Nanobody variants against the toxin RelE

The target is the bacterial addiction module toxin RelE: MNLTLIITPEFARAVKSLLKKYRLILNDLKTLEQELSTGEAKAVELGRNCYKTRLPNSSIPVGKSGGFRIIYFYKKDDKIYLLDIYSKTEMGNIRDARLIEILKSNHLE

The starting nanobody, numbered sequentially along its chain, is: DVQLQASGGGSVQAGGSLRLSCVASQNLDEYYFMGWYRQVPGSQRERVALILYEYTQYAGSVEGRFTISRDNAKNSIYLQMNNLKPEDSAVYYCRAIYSGDYWGQGTQVTVSS

Computed backbone of the complex, before any changes:
């Protein structure tokens, strides 16, 4: 079974911003893809078919701060839409308003 | 739909070089994550290189030997492979991910000792 990843403009822009501080993020994202593809990712439901999962941040020392949080949309069609990524040290949780805005801009229910 | 056409594979002796090309059927937005993957029979595809904006990432086994690059004017990405080793022998695939997830057809690279 092949999983299709779709990148939203919001996710792509978030990655670009984080690349300025966390140069190893592209390698960390490889780990995310592997975990999503194998069903090994552990995620918290946020409602609206959205999920939050954790991703280690290889650009920072172990035990210094939290890693990344990945927000994605999944609705039983073998497609995962990556909506947002942020560092836990910069933001605790995605706000409902931002989540709804991203979903609306991408025509996701 | 985006079509990706990979080419440039072939046979080469160890220590040699090859340059792979991947041409997209239409202009690709800057947001595309573009990369090269390789696969040997009986194994899963592994990512060897990725490019996003001006940033690149490489698998440890190819770092310092392979270089990914992007030419937006030609809707193309490239993989320059130097100092090739027999373990680099594989089918190589290009991939583009953004509003869709697209794979090129493979191109065979064979490195003989």
């Amino acid at each position: 079974m092949n999983l299709t990843l779709i990148i939203t403009p919001e996710f792509a822009r978030a990655v670009k911003s984080l690349l300025k501080k966390y140069r190893l993020i592209l390698n960390d994202l490889k780990t995310l893809e592997q975990e999503l593809s194998t069903g090994e990712a552990k995620a918290v439901e946020l409602g609206r078919n959205c999920y939050k999962t954790r991703l280690p941040n290889s650009s920072i020392p172990v035990g210094k701060s939290g890693g990344f949080r990945i927000i994605y949309f999944y609705k039983k069609d073998d497609k995962i839409y990556l909506l947002d990524i942020y560092s836990k040290t910069e933001m605790g949780n995605i706000r409902d308003a931002r989540l709804i805005e991203i979903l609306k801009s991408n025509h996701l229910e | 739909d985006v079509q990706l056409q990979a080419s440039g594979g072939g046979s080469v002796q160890a220590g040699g070089s090859l340059r792979l090309s991947c041409v997209a059927s239409q202009n690709l937005d800057e947001y595309y994550f573009m990369g090269w993957y390789r696969q040997v029979p009986g194994s899963q595809r592994e990512r060897v290189a990725l490019i996003l904006y001006e940033y690149t990432q490489y698998a440890g086994s190819v770092e310092g030997r392979f270089t990914i690059s992007r030419d937006n004017a030609k809707n193309s990405i490239y993989l320059q492979m130097n100092n090739l080793k027999p373990e680099d022998s594989a089918v190589y695939y290009c991939r583009a991910i953004y509003s869709g997830d697209y794979w090129g057809q493979g191109t065979q690279v064979t490195v003989s000792s």

All structures and binding effects here are computed, not measured.

Problem: Should the Y53E variant bind the target worse than the starting design?

Solution: Yes, it is predicted to bind far worse. The binder's Tyr53, in CDR2, lies against target Lys16 and hydrogen bonds to the backbone of target Ala12. Glutamate trades that bond for a salt bridge with Lys16, but the pose shifts and the binder's Tyr98 loses its backbone bond to target Ile7. Charge pairing apparently cannot replace the ring's fit.

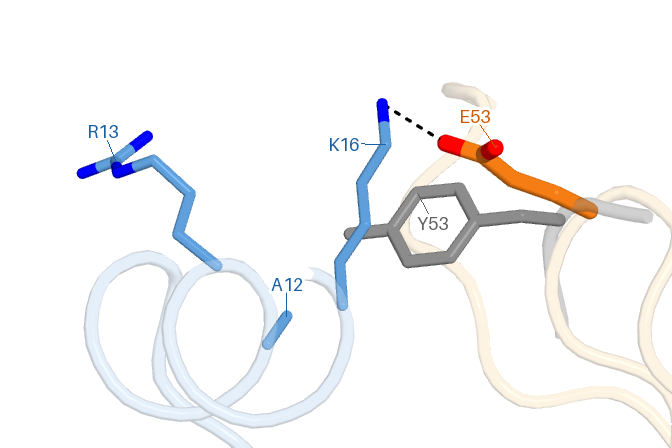
Y53E beside target Ala12, Arg13 and Lys16, with the old side chain gray, the new one orange and target residues blue. Dashes in these pictures mark polar contacts in a single prediction; the text follows the consensus of the predictions, so the two can differ.

Problem: Is Y53E/Y98G tolerated without loss of affinity?

Solution: No, predicted affinity falls, though less than with Y53E alone. The binder's Glu53 again pairs with target Lys16. In CDR3, Gly98 gives up the tyrosine's packing against target Ile7 and Pro9 but keeps the backbone bond to Ile7, which may soften the loss.

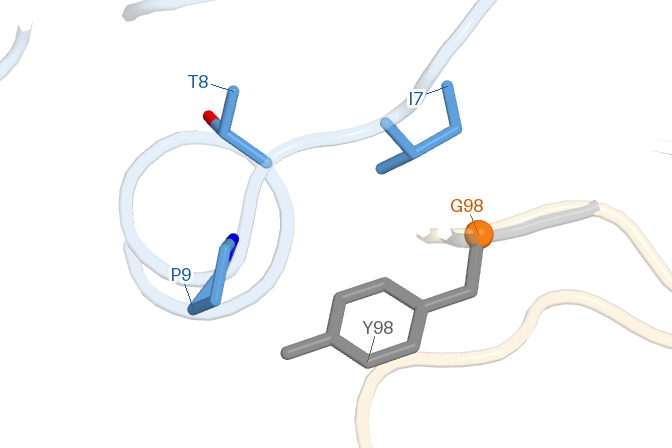
Y98G with target Ile7, Thr8 and Pro9.

Problem: What is the best estimate of whether D29N/Q57D strengthens, weakens or preserves binding?

Solution: It strengthens binding, by this estimate, and both mutations enter the running best. Binder position 29, in CDR1, makes no lasting target contact before or after. In CDR2, Asp57 rests on target Leu26 and Asn27 as glutamine did, but without the hydrogen bond to Asn27. Negative charge may suit a helix that also carries Lys30, although no salt bridge appears and neither mutation can be credited alone.

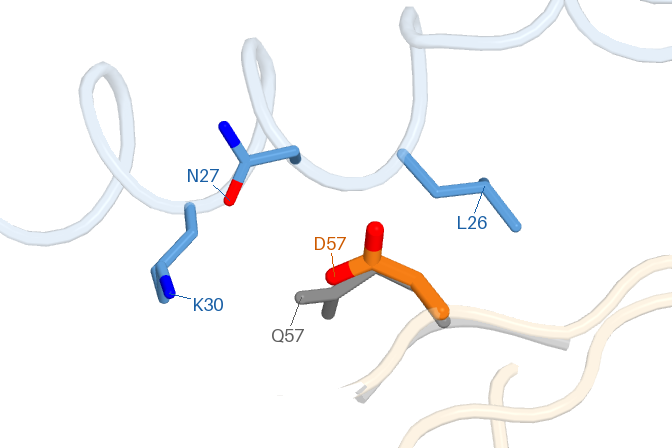
Q57D with target Leu26, Asn27 and Lys30.

Problem: Would Y53E, added to this running best, likely compromise the binder's hold?

Solution: Yes, the predicted loss is large. The tyrosine's contacts with target Ala12 and Lys16 give way to no reliable binding arrangement at all. The mutations at binder positions 29 and 57 do not appear to make the ring dispensable.

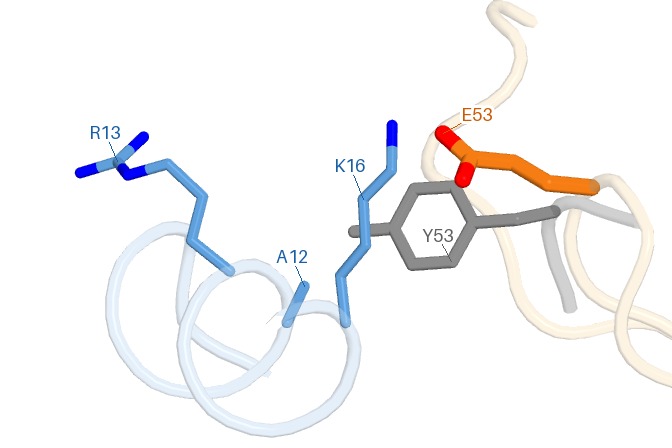
Y53E laid onto the earlier design's pose, with target Ala12, Arg13 and Lys16.

Problem: Might the S99V/G100F variant be expected to bind more poorly?

Solution: Yes, much poorer binding is expected. In the binder's CDR3, Ser99 only grazes target Ile6 and Ile7, and Gly100 grazes Ile6. Hydrophobic side chains could in principle cover these strand residues, yet the variant cannot be placed with confidence. The loop may lack room, or may need glycine's flexibility.

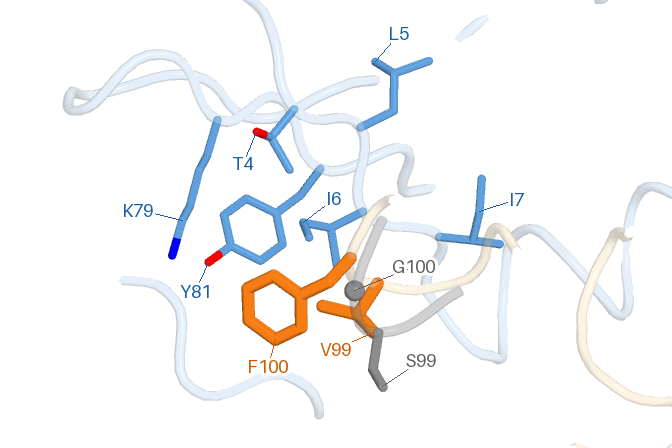
S99V/G100F laid onto the earlier design's pose, with target Thr4, Leu5, Ile6, Ile7, Lys79 and Tyr81.

Problem: Should the L52Y/T56W variant bind worse than the running best?

Solution: Yes, far worse in the prediction. In CDR2, the binder's Leu52 sits against target Val15 and Leu26, while Thr56 just brushes Leu26. No dependable pose emerges after the change. Tyrosine may push a hydroxyl into a nonpolar patch, or tryptophan may disturb the loop; the pair does not reveal which.

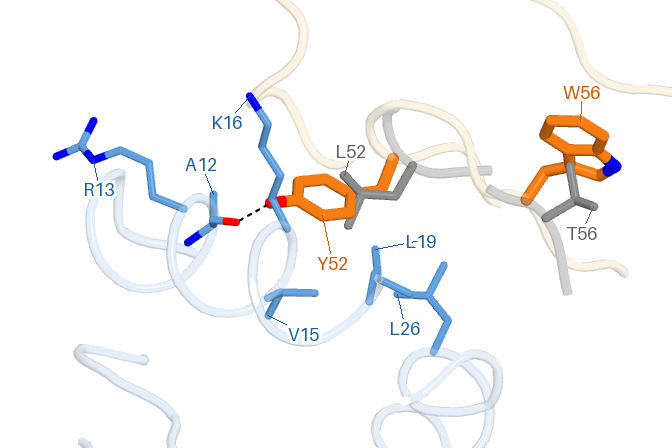
L52Y/T56W with target Ala12, Arg13, Val15, Lys16, Leu19 and Leu26.

Problem: Is S99L/G100L tolerated without loss of affinity?

Solution: No, predicted affinity drops sharply. Two leucines replace the small CDR3 residues that skim target Ile6 and Ile7, and the binder's placement becomes uncertain. As with S99V/G100F, hydrophobic bulk seems to suit this stretch of loop poorly.

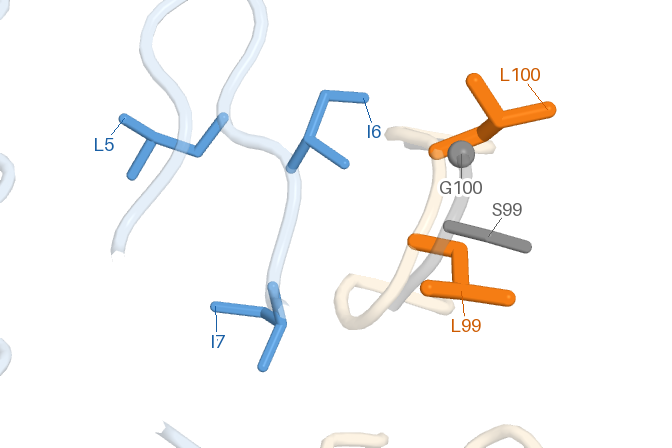
S99L/G100L laid onto the earlier design's pose, with target Leu5, Ile6 and Ile7.

Problem: Does D57N strengthen, weaken or preserve binding?

Solution: It weakens binding greatly, by this estimate. The binder's Asn57 stays against target Leu26 and exchanges packing on target Asn27 for a hydrogen bond, while the binder's Leu52 loses touch with Leu26. Asparagine is nearly the same shape as aspartate, which suggests that the charge matters more than the new bond.

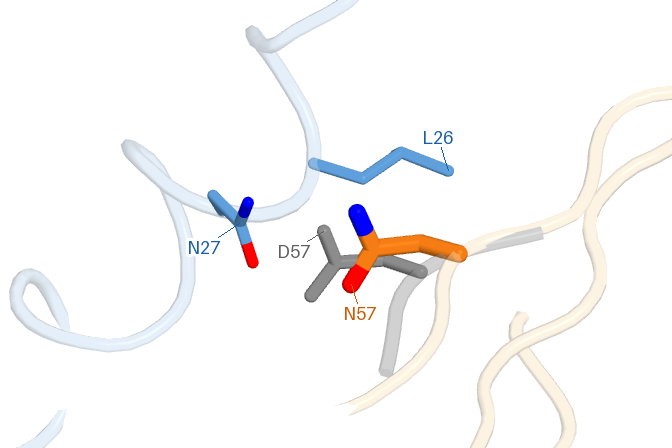
D57N with target Leu26 and Asn27.

Problem: Would Y53R/Y55T likely compromise the binder's hold?

Solution: Yes, severely, in the model. The two CDR2 tyrosines reach target Ala12 and Lys16 from position 53, and Leu19 and Arg23 from position 55. The variant docks differently: its Arg53 bonds to the backbone of target Ile7 and touches Pro9, while its Thr55 meets target Ala12, Arg13 and Lys16. The rings may help fix the loop's position along the helix.

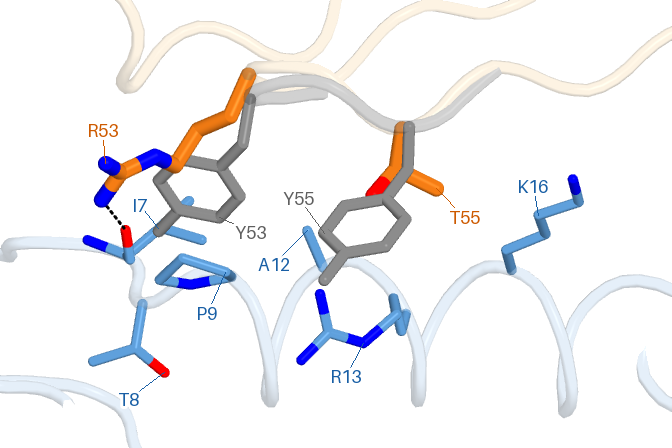
Y53R/Y55T with the old binder laid onto the new pose, showing target Ile7, Thr8, Pro9, Ala12, Arg13 and Lys16.

Problem: Might the Y55D variant be expected to bind more poorly?

Solution: Yes, far poorer binding is expected. The binder's Tyr55 covers target Leu19 and Arg23, and with aspartate no trustworthy pose is found. An acid could complement the arginine, but it is short and offers the leucine little nonpolar surface, which probably matters more.

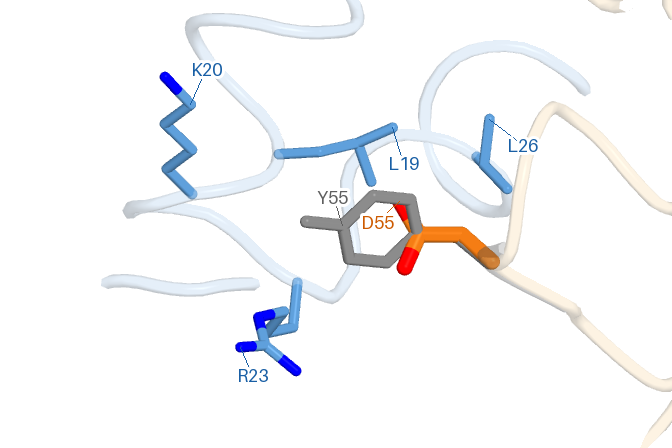
Y55D laid onto the earlier design's pose, with target Leu19, Lys20, Arg23 and Leu26.

Problem: Should the Y98G variant bind worse than the running best?

Solution: No, it is predicted to bind about the same, and it is not carried forward. The binder's Gly98 keeps the backbone bond to target Ile7, which needs no side chain, but loses the packing on Ile7 and Pro9. Elsewhere the binder's Tyr31 leaves target Arg13, its Tyr53 loses the bond to target Ala12, and its Phe33 gains contact with target Leu29. The backbone at position 98 seems to count for more than the ring.

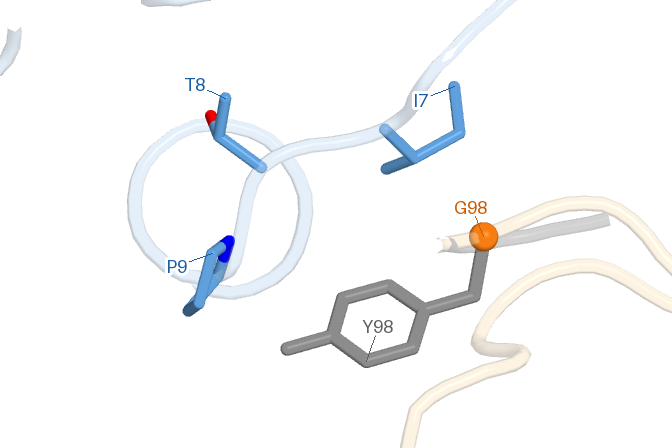
Y98G with target Ile7, Thr8 and Pro9.

Problem: Is S99I tolerated without loss of affinity?

Solution: No, much predicted affinity is lost. Like serine, the binder's Ile99 only skims target Ile6 and Ile7, adding a faint touch on Pro9. The binder's Tyr31 loses its hydrogen bond to target Arg13, but Y98G does so without penalty, so the contacts do not explain the drop. A branched hydrophobic residue may strain the loop.

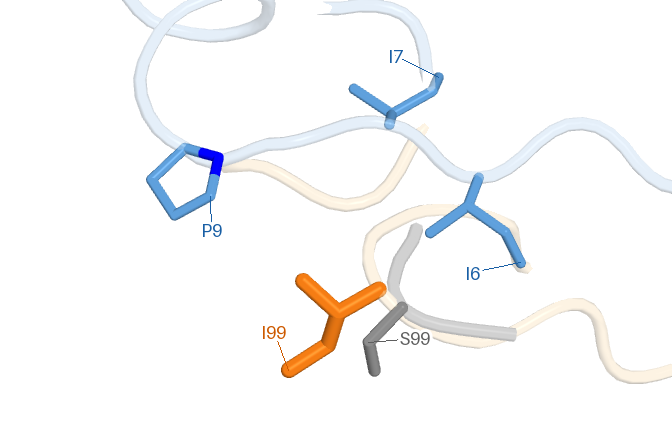
S99I with target Ile6, Ile7 and Pro9.

Problem: Does Y53F/D57T strengthen, weaken or preserve binding?

Solution: It weakens binding substantially, by this estimate. The binder's Phe53 still lies against target Lys16 but has no hydroxyl to bond with Ala12. Its Thr57 touches target Leu26 and hydrogen bonds to Asn27, while framework Arg47 loses its bond to the Leu26 backbone. Given D57N, the missing charge could be enough, so the cost of Y53F remains unknown.

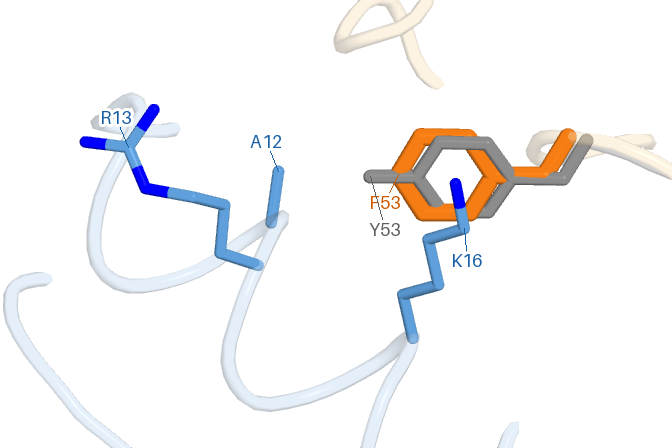
Y53F with target Ala12, Arg13 and Lys16.

Problem: Would D57H likely compromise the binder's hold?

Solution: Yes, the modelled hold is much weaker. The binder's His57 rests on target Leu26 and Asn27, just as aspartate does, so the contacts give no explanation. Like asparagine and threonine, histidine lacks a negative charge, which again points to electrostatics.

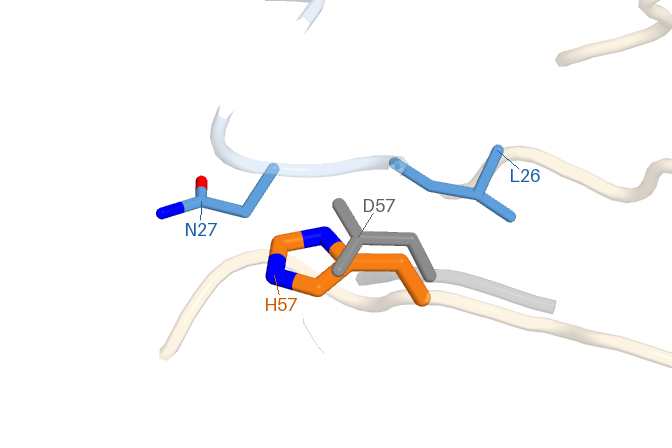
D57H with target Leu26 and Asn27.

Problem: Might the Y53N variant be expected to bind more poorly?

Solution: Yes, considerably poorer binding is expected. The binder's Tyr53 spans target Ala12 and Lys16, whereas the asparagine variant has no convincing pose. Asparagine can form hydrogen bonds, but it probably lacks the reach and broad surface needed along the lysine's side chain.

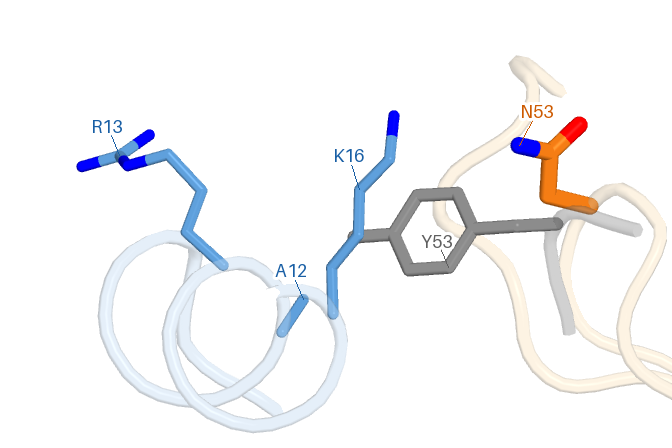
Y53N laid onto the earlier design's pose, with target Ala12, Arg13 and Lys16.

Problem: Should the Y55L variant bind worse than the running best?

Solution: Yes, it is predicted to bind far worse. With leucine in place of the tyrosine that covers target Leu19 and Arg23, the binder cannot be docked reliably. Taken with Y55D, this suggests that the site needs a long, flat ring, and that hydrophobicity alone is insufficient.

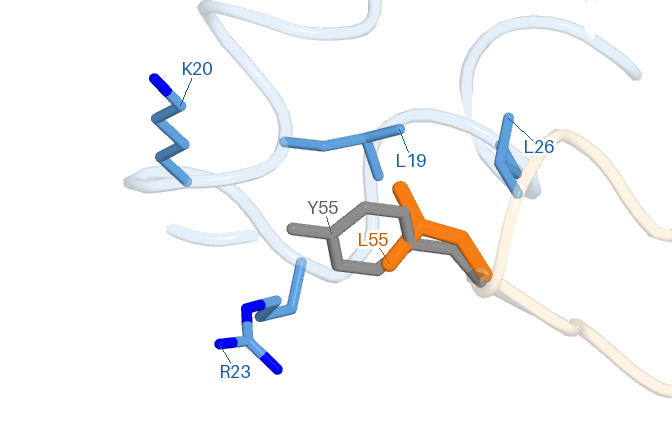
Y55L laid onto the earlier design's pose, with target Leu19, Lys20, Arg23 and Leu26.

Problem: Is L52F tolerated without loss of affinity?

Solution: Yes, predicted affinity even improves, and the mutation joins the running best. The binder's Phe52 keeps leucine's contacts with target Val15 and Leu26 and extends to Ala12, Lys16 and Leu19. The binder's Phe33 also reaches target Leu26 and its Tyr55 reaches target Lys16, although its Tyr53 loses the bond to Ala12. The ring seems to fill this largely nonpolar patch better, so ring size alone probably does not explain L52Y/T56W.

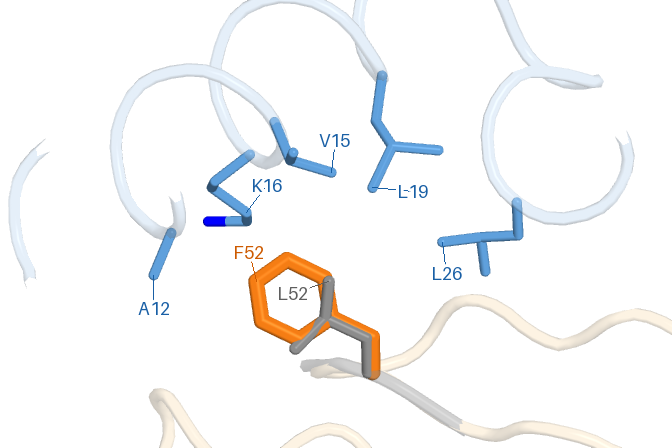
L52F with target Ala12, Val15, Lys16, Leu19 and Leu26.

The best design overall carries D29N/L52F/Q57D and is predicted, with a confident interface, to bind far better than the start: DVQLQASGGGSVQAGGSLRLSCVASQNLNEYYFMGWYRQVPGSQRERVALIFYEYTDYAGSVEGRFTISRDNAKNSIYLQMNNLKPEDSAVYYCRAIYSGDYWGQGTQVTVSS

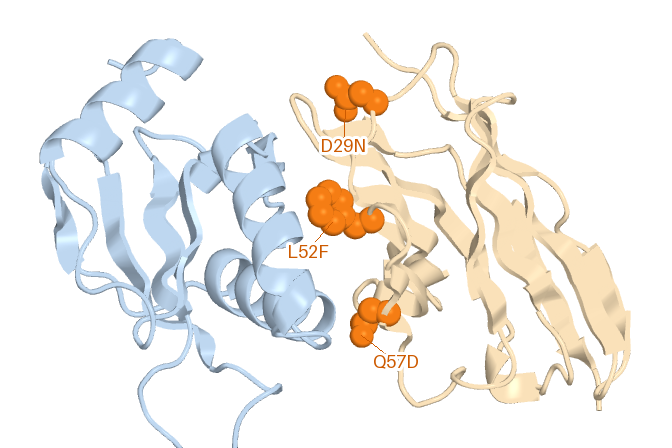
The whole final complex, with the target pale blue, the binder pale orange and side chains that differ from the start as orange spheres.

The predictions favor a binder that covers the target's helical patch of Ala12, Val15, Lys16, Leu19 and Leu26 with aromatic side chains: phenylalanine at binder position 52, flanked by tyrosines at 53 and 55. The Tyr53 ring appears more important than its hydrogen bond. Beside target Leu26 and Asn27, they favor aspartate at binder position 57, probably for its charge. At the target's strand, they favor keeping the backbone bond from binder position 98 to Ile7, with small residues at 99 and 100.

Other contacts persist, though no variant mutates them. The binder's Tyr31 meets target Pro9, Ala12 and Arg13, and its Phe33, Leu50 and Ile97 together cover target Ile7, Val15 and Leu26. Its Arg47 bonds to the target's Leu26 backbone, and its Arg95 pairs with target Glu33.

The predictions disfavor non-aromatic replacements at binder positions 53 and 55, even acids facing basic target residues, as well as giving up the acid at 57, adding hydrophobic bulk at 99 and 100, and combining Tyr52 with Trp56.